# Editing a minibinder against a DUF3783 protein

The target is a DUF3783 domain-containing protein from Lachnospiraceae: MRETILLFNFSDGDRKKKLLRALLPLRMKVKEIAVEEYGKPLGDLAGIKGFSMNGEESFSGEGRMTLGELSGEMLVMAGLSENQVDQVLKALRRAGLDIPYKAVLTAANQNWNVWELFQEIKKEHETMAGINVK

The starting design is a minibinder of 92 residues: MSRRFFRRLSRRLKGNPEEALRAIYGLAERRGLSAKETKKALKEAYREFSLEEVKAFKELLIKKLGKEEPSELTPILFFKALNEVIEEKESQ

Predicted complex (target, then binder):
Amino acid sequence: MRETILLFNFSDGDRKKKLLRALLPLRMKVKEIAVEEYGKPLGDLAGIKGFSMNGEESFSGEGRMTLGELSGEMLVMAGLSENQVDQVLKALRRAGLDIPYKAVLTAANQNWNVWELFQEIKKEHETMAGINVK
Amino acid sequence: MSRRFFRRLSRRLKGNPEEALRAIYGLAERRGLSAKETKKALKEAYREFSLEEVKAFKELLIKKLGKEEPSELTPILFFKALNEVIEEKESQ
């Protein structure tokens, strides 16, 4: 799998330009995912070979509570080593970009659609930050 | 940072594991640590505790998240640090 960064809901043009410029030197595949593709499995969006045979379960659309944008920017890292994750974080810090929802593509979540992933990492984020989500 | 962090962590973990988990998360977030720095700091803190205590921290985190395999980077790092320390202590 090629090292890939998926970008979701970066609607601010200036922030998006800064982000793309910051990521460019890392020589990773960077894909902006349009909202029309949010129903697709993340594994398919990341370009995992052969994944589409497993992606049919995510087509159920259970995470599609509202059609449209997410309530925040999301960055998903697929196929990155620990060193490469740090390269991304360093680039974001140097660019002054605060992106609160950063996720890693896993065997468990590659079958989810974008809304399902965002809902889950939002819950995880609140749990870690406030420890009072539940 | 490490010495002050460890003293604060040790005191909180002995008093209330949930407060200690919150404190570790807040410190890592506020400092803007890299993934490597975050995991290293977590492992250094967890090494100060017994194997039994580190396992209890892992179970508390699972209980709070409702899962063992999170998708967000930060909790992934927490689980990686816990698992690595558990493995180290079990191999001694």

The site has strand residues K102 to V104 at its center. To one side, a target helix presents E82, V85, D86 and L89. To the other, a helix carries E120, I121, E124, H125, T127 and M128, then runs out toward G130 and I131.

All structures and binding outcomes here come from prediction, and none has been measured. Every edit is to the binder, and each mutant builds on the best design so far.

## Mutant 1

If P to F at position 75 and I to A at position 76 are applied, predicted binding goes down. In the binder's fifth helix, F75 keeps proline's contact with target M128 and adds E124, but A76 hardly reaches target V104, which isoleucine covered. That lost packing may be the cost, though the edits are not tested separately.

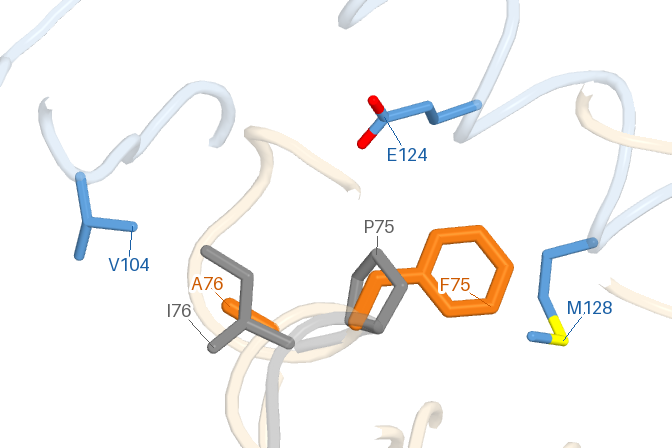
P to F at position 75 and I to A at position 76 near target V104, E124 and M128, with old side chains gray, new ones orange and target residues blue. In every panel, a dashed line is a polar contact in that particular model; the text follows the consensus of the predictions, so the two can differ.

## Mutant 2

Once P to D at position 70 and S to G at position 71 are made, the binder is expected to grip far more loosely than the starting design. The original loop residue S71 pairs backbones with target V104 and hydrogen-bonds to N109 and E124. The mutant cannot be placed reliably, perhaps because losing proline and gaining glycine makes the loop too flexible.

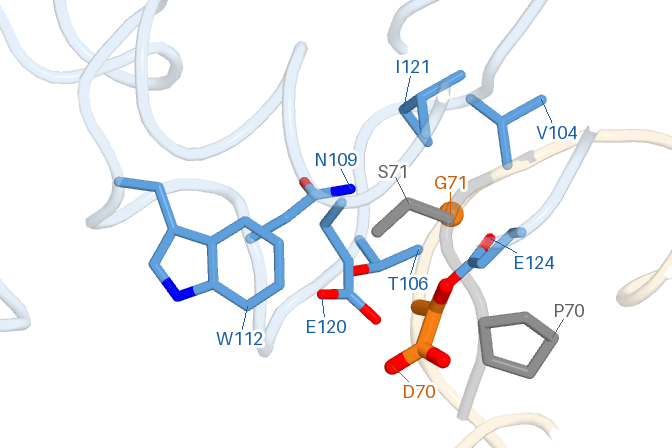
P to D at position 70 and S to G at position 71, near target V104, N109 and E124.

## Mutant 3

Swapping in L to Y at position 21, K to R at position 64 and L to Q at position 73 leaves a far weaker predicted binder. Originally, binder L21 and K64 touch target I131, while L73 rests against target V85 and L89. Polar glutamine may suit that greasy patch poorly, but with no dependable model of the complex, the cause stays open.

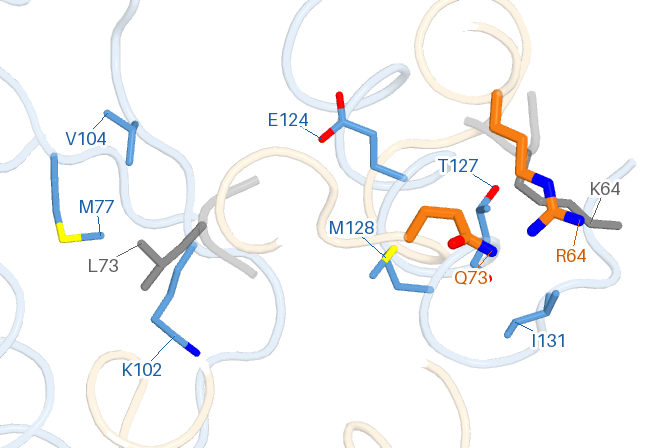
L to Q at position 73 and K to R at position 64, overlaid on the earlier pose near target M77, K102 and I131.

## Mutant 4

The modelled interface after R to E at position 22 is plausibly more stable. This second-helix residue shifts its contact from target I131 to G130. Nearby, binder Y25 gains packing with target H125, and binder E29 forms a salt bridge to target K102, so the benefit may be indirect. The edit is carried forward.

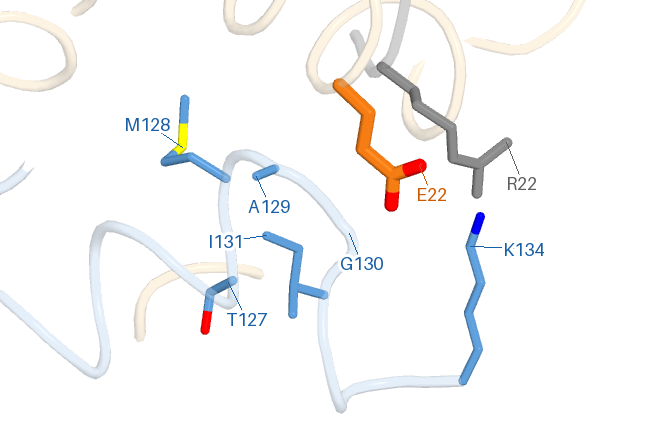
R to E at position 22, near target G130 and I131.

## Mutant 5

The computed outcome of E to K at position 22 and E to H at position 72 is an essentially unchanged complex. K22 touches target A129 as well as G130. In the binder's loop, H72 removes a negative charge beside target E124 and hydrogen-bonds to the P100 backbone, but gives up glutamate's bonds to H125. Gains and losses may cancel, and neither edit is kept.

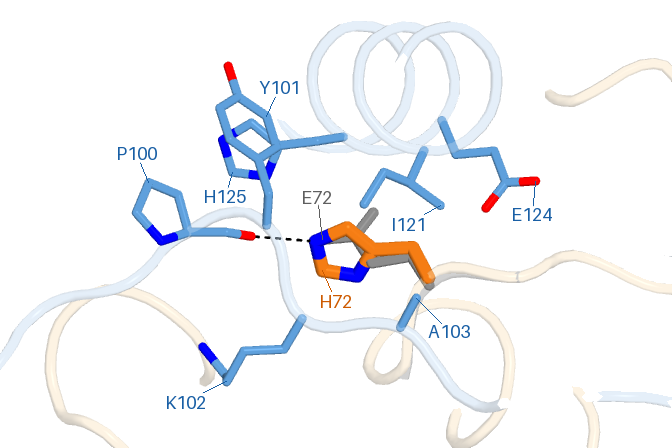
E to H at position 72, near target P100, E124 and H125.

## Mutant 6

If G to K at position 32, E to H at position 72 and L to R at position 73 are applied, predicted binding goes up. Where glycine only grazed target R93, loop residue K32 lies against L92 and R93 and bonds to the L97 backbone. H72 again bonds to target P100.

R73 keeps leucine's contacts with target M77 and L89 and its backbone pairing with K102, suggesting that arginine's long stem can do hydrophobic work. Binder K80 also gains a salt bridge to target E82. No single edit can claim the improvement, and all three are carried forward.

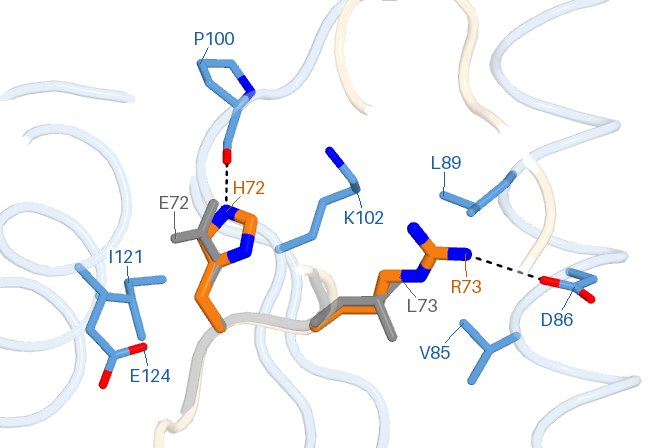
E to H at position 72 and L to R at position 73, near target L89, P100, K102 and E124.

## Mutant 7

Once E to K at position 22 is made, the binder is predicted to grip about as tightly as the best design so far. Lysine keeps the contact with target G130 and adds A129. Reversing the charge matters little, so the earlier gain here probably does not depend on an acid. E22 stays.

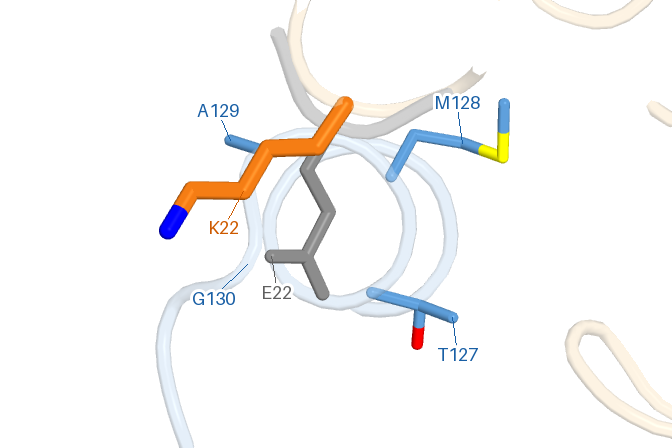
E to K at position 22, near target A129 and G130.

## Mutant 8

Swapping in E to L at position 22 and K to Y at position 80 leaves a roughly equal predicted binder. L22 touches target M128 instead of G130, and Y80 gives up the salt bridge to target E82. Either that bridge is dispensable or new contacts, such as binder S34 with target D86, compensate. Neither edit is kept.

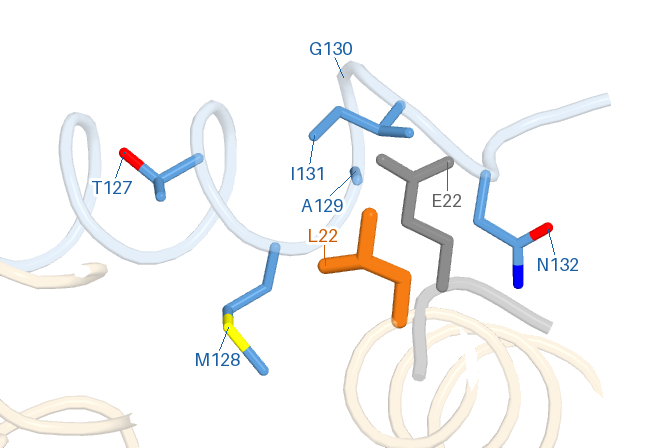
E to L at position 22, near target M128 and G130.

## Mutant 9

The modelled interface after H to N at position 72, I to V at position 76 and K to E at position 80 is plausibly less stable. N72 loses the bond to target P100, the shorter V76 loses steady contact with target V104, and E80 faces target E82 with a like charge. Any of these could contribute.

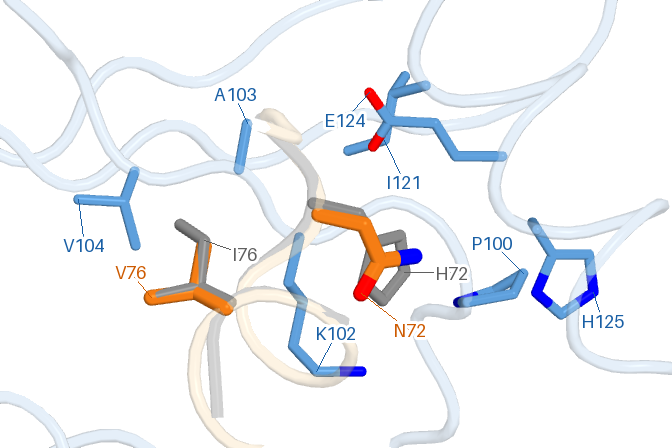
H to N at position 72 and I to V at position 76, near target P100, V104 and E124.

## Mutant 10

The computed outcome of R to K at position 3, E to R at position 29 and R to L at position 73 is a destabilized complex. Position 3 makes no lasting contact either way. R29 loses the salt bridge to target K102, L73 trades target M77 for V85, and binder Y25 lets go of target H125. The loss could come from either interface edit.

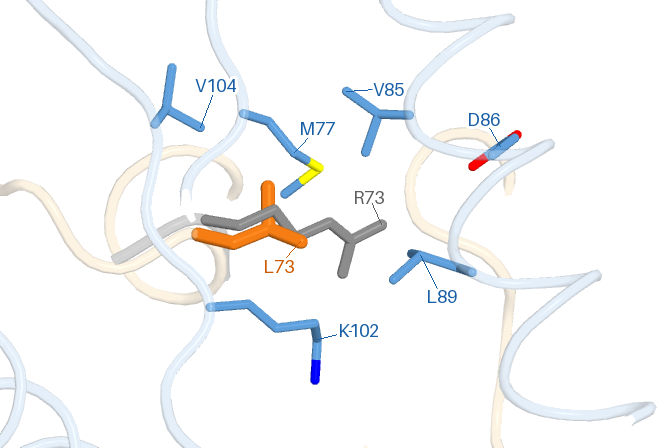
R to L at position 73, near target M77, V85, L89 and K102.

## Mutant 11

If S to E at position 2 and E to K at position 22 are applied, predicted binding stays about flat. Position 2 remains out of steady contact, and K22 touches target A129 in place of G130. The bridge from binder E29 to target K102 disappears, as in mutant 5, so it seems not to be essential. Neither edit is kept.

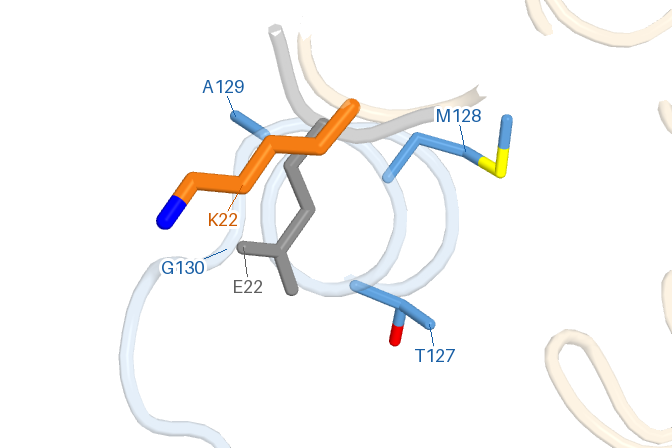
E to K at position 22, beside target T127 through G130.

## Mutant 12

Once I to Y at position 76 and L to N at position 77 are made, the binder is expected to grip far more loosely. Y76 still touches target V104 and adds T106, while position 77 has no lasting contact before or after. These contacts do not explain the drop. Tyrosine may be too bulky, or asparagine may weaken the binder's fifth helix.

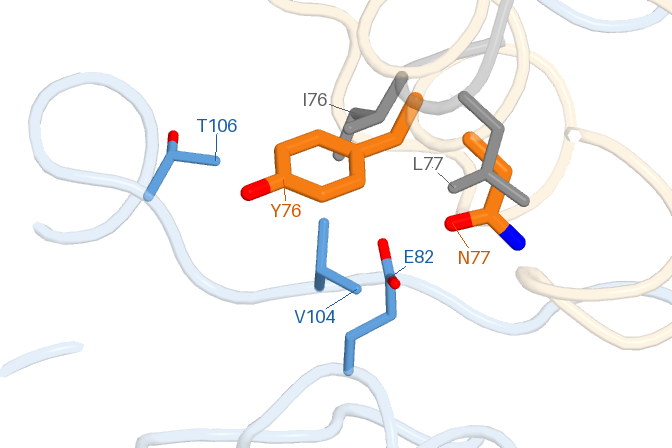
I to Y at position 76 and L to N at position 77, near target E82, V104 and T106.

## Mutant 13

Swapping in L to F at position 33 and K to R at position 80 leaves a stronger predicted binder. Loop residue L33 only brushed target L89, and F33 holds no steady contact. R80 keeps the salt bridge to target E82, against which binder K39 now also packs. Arginine's broad charged group may suit that acid, or phenylalanine may help the binder's own fold. Both edits are carried forward.

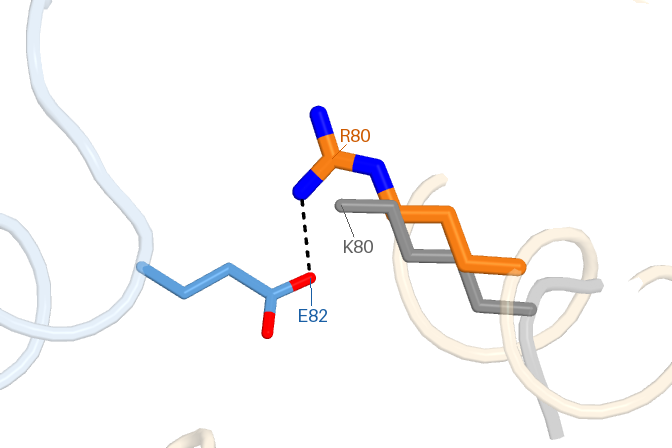
K to R at position 80, near target E82.

## Mutant 14

The modelled interface after K to Y at position 32 and H to I at position 72 is plausibly less stable. K32 has no steady contact in the best design so far, whereas Y32 reaches target D86, K90 and R93. I72 adds packing with target H125 but loses the bond to P100, and binder K36 loses its backbone bond to target D86. The extra packing may not repay those hydrogen bonds.

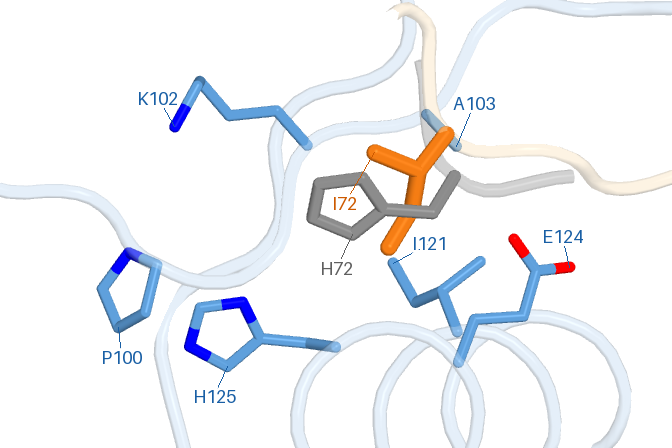
H to I at position 72, near target P100, I121 and H125.

## Mutant 15

The computed outcome of K to Q at position 64 and R to P at position 80 is a greatly destabilized complex, with no trustworthy binding position. Beforehand, K64 lies against target T127 and M128, and R80 pairs with target E82. Since mutant 8 tolerates losing that bridge, proline disrupting the fifth helix is a likelier explanation, though Q64 may contribute.

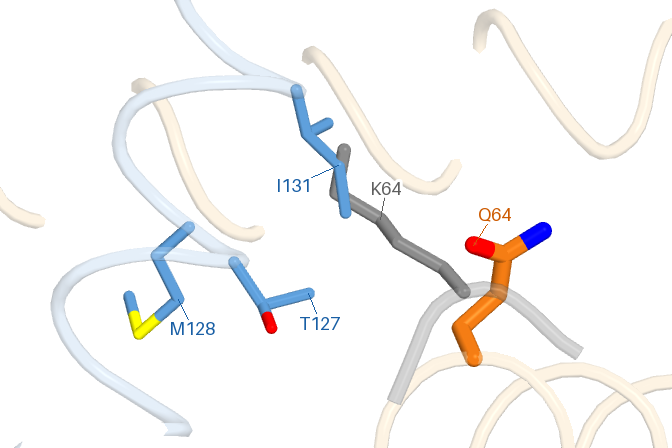
K to Q at position 64, near target T127, M128 and I131.

## Mutant 16

If E to L at position 22, A to M at position 35 and R to D at position 73 are applied, predicted binding falls sharply. L22 gains packing with target M128 and I131, and third-helix M35 with target V85 and L89. D73 forms a salt bridge to target K102 but loses M77 and L89. Reaching that hydrophobic patch may matter more than matching charge, although M35 could also crowd the interface.

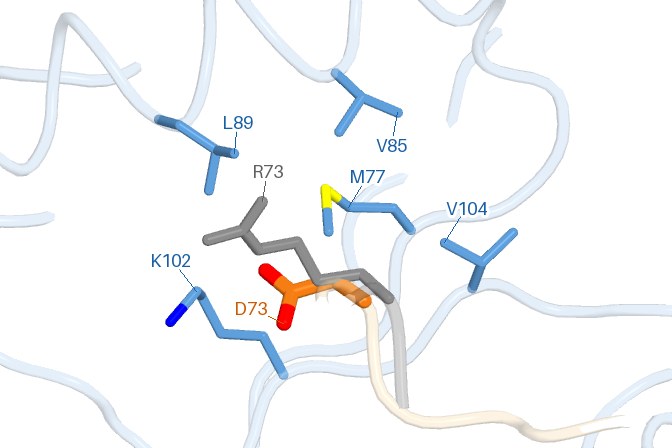
R to D at position 73, near target M77, L89 and K102.

## Mutant 17

Once E to D at position 22 and L to Y at position 65 are made, the binder is expected to grip far more loosely. Position 22 only skims the target either way, and fourth-helix Y65 touches target E124, T127 and M128, as leucine did. However, binder Y25, L61 and K67 each lose packing along that target helix. The larger ring may displace its neighbors, or aspartate may unsettle the second helix.

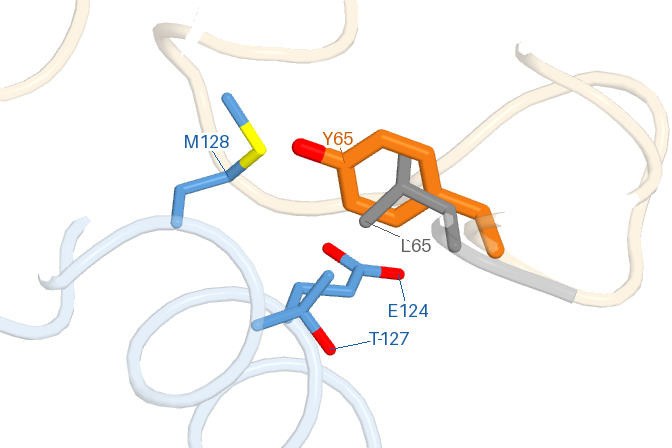
L to Y at position 65, near target E124, T127 and M128.

## The final design

The best design overall is mutant 13, predicted to bind far better than the start. It carries R to E at position 22, G to K at position 32, L to F at position 33, E to H at position 72, L to R at position 73 and K to R at position 80.

Its sequence is: MSRRFFRRLSRRLKGNPEEALEAIYGLAERRKFSAKETKKALKEAYREFSLEEVKAFKELLIKKLGKEEPSHRTPILFFRALNEVIEEKESQ

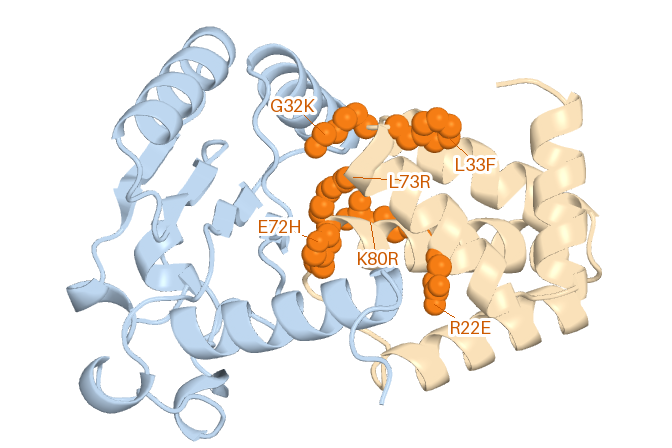
The final complex, with the target pale blue, the binder pale orange and side chains that differ from the start as orange spheres.

## What this target wants

The predictions favor a binder whose S71 and R73 pair backbones with target V104 and K102. Around that anchor, they favor a hydrogen-bonding histidine at position 72, a long side chain at 73 that reaches target M77 and L89, and isoleucine at 76 against target V104.

On one flank, binder Y25, L61, L65 and F78 give target M128 hydrophobic cover, while binder K67 pairs with target E120 and E124. On the other, positive side chains at binder positions 39 and 80 meet target E82. Position 22 is more forgiving, with glutamate, lysine and leucine faring similarly in otherwise tolerated mutants.

The warnings are tentative because they come from combined edits. The predictions disfavor loosening the loop at positions 70 and 71, putting poor helix formers at 77 or 80, placing an acid at 73 or 80, resizing 76 and enlarging 65. They tend to favor preserving the central fit over simply adding contacts.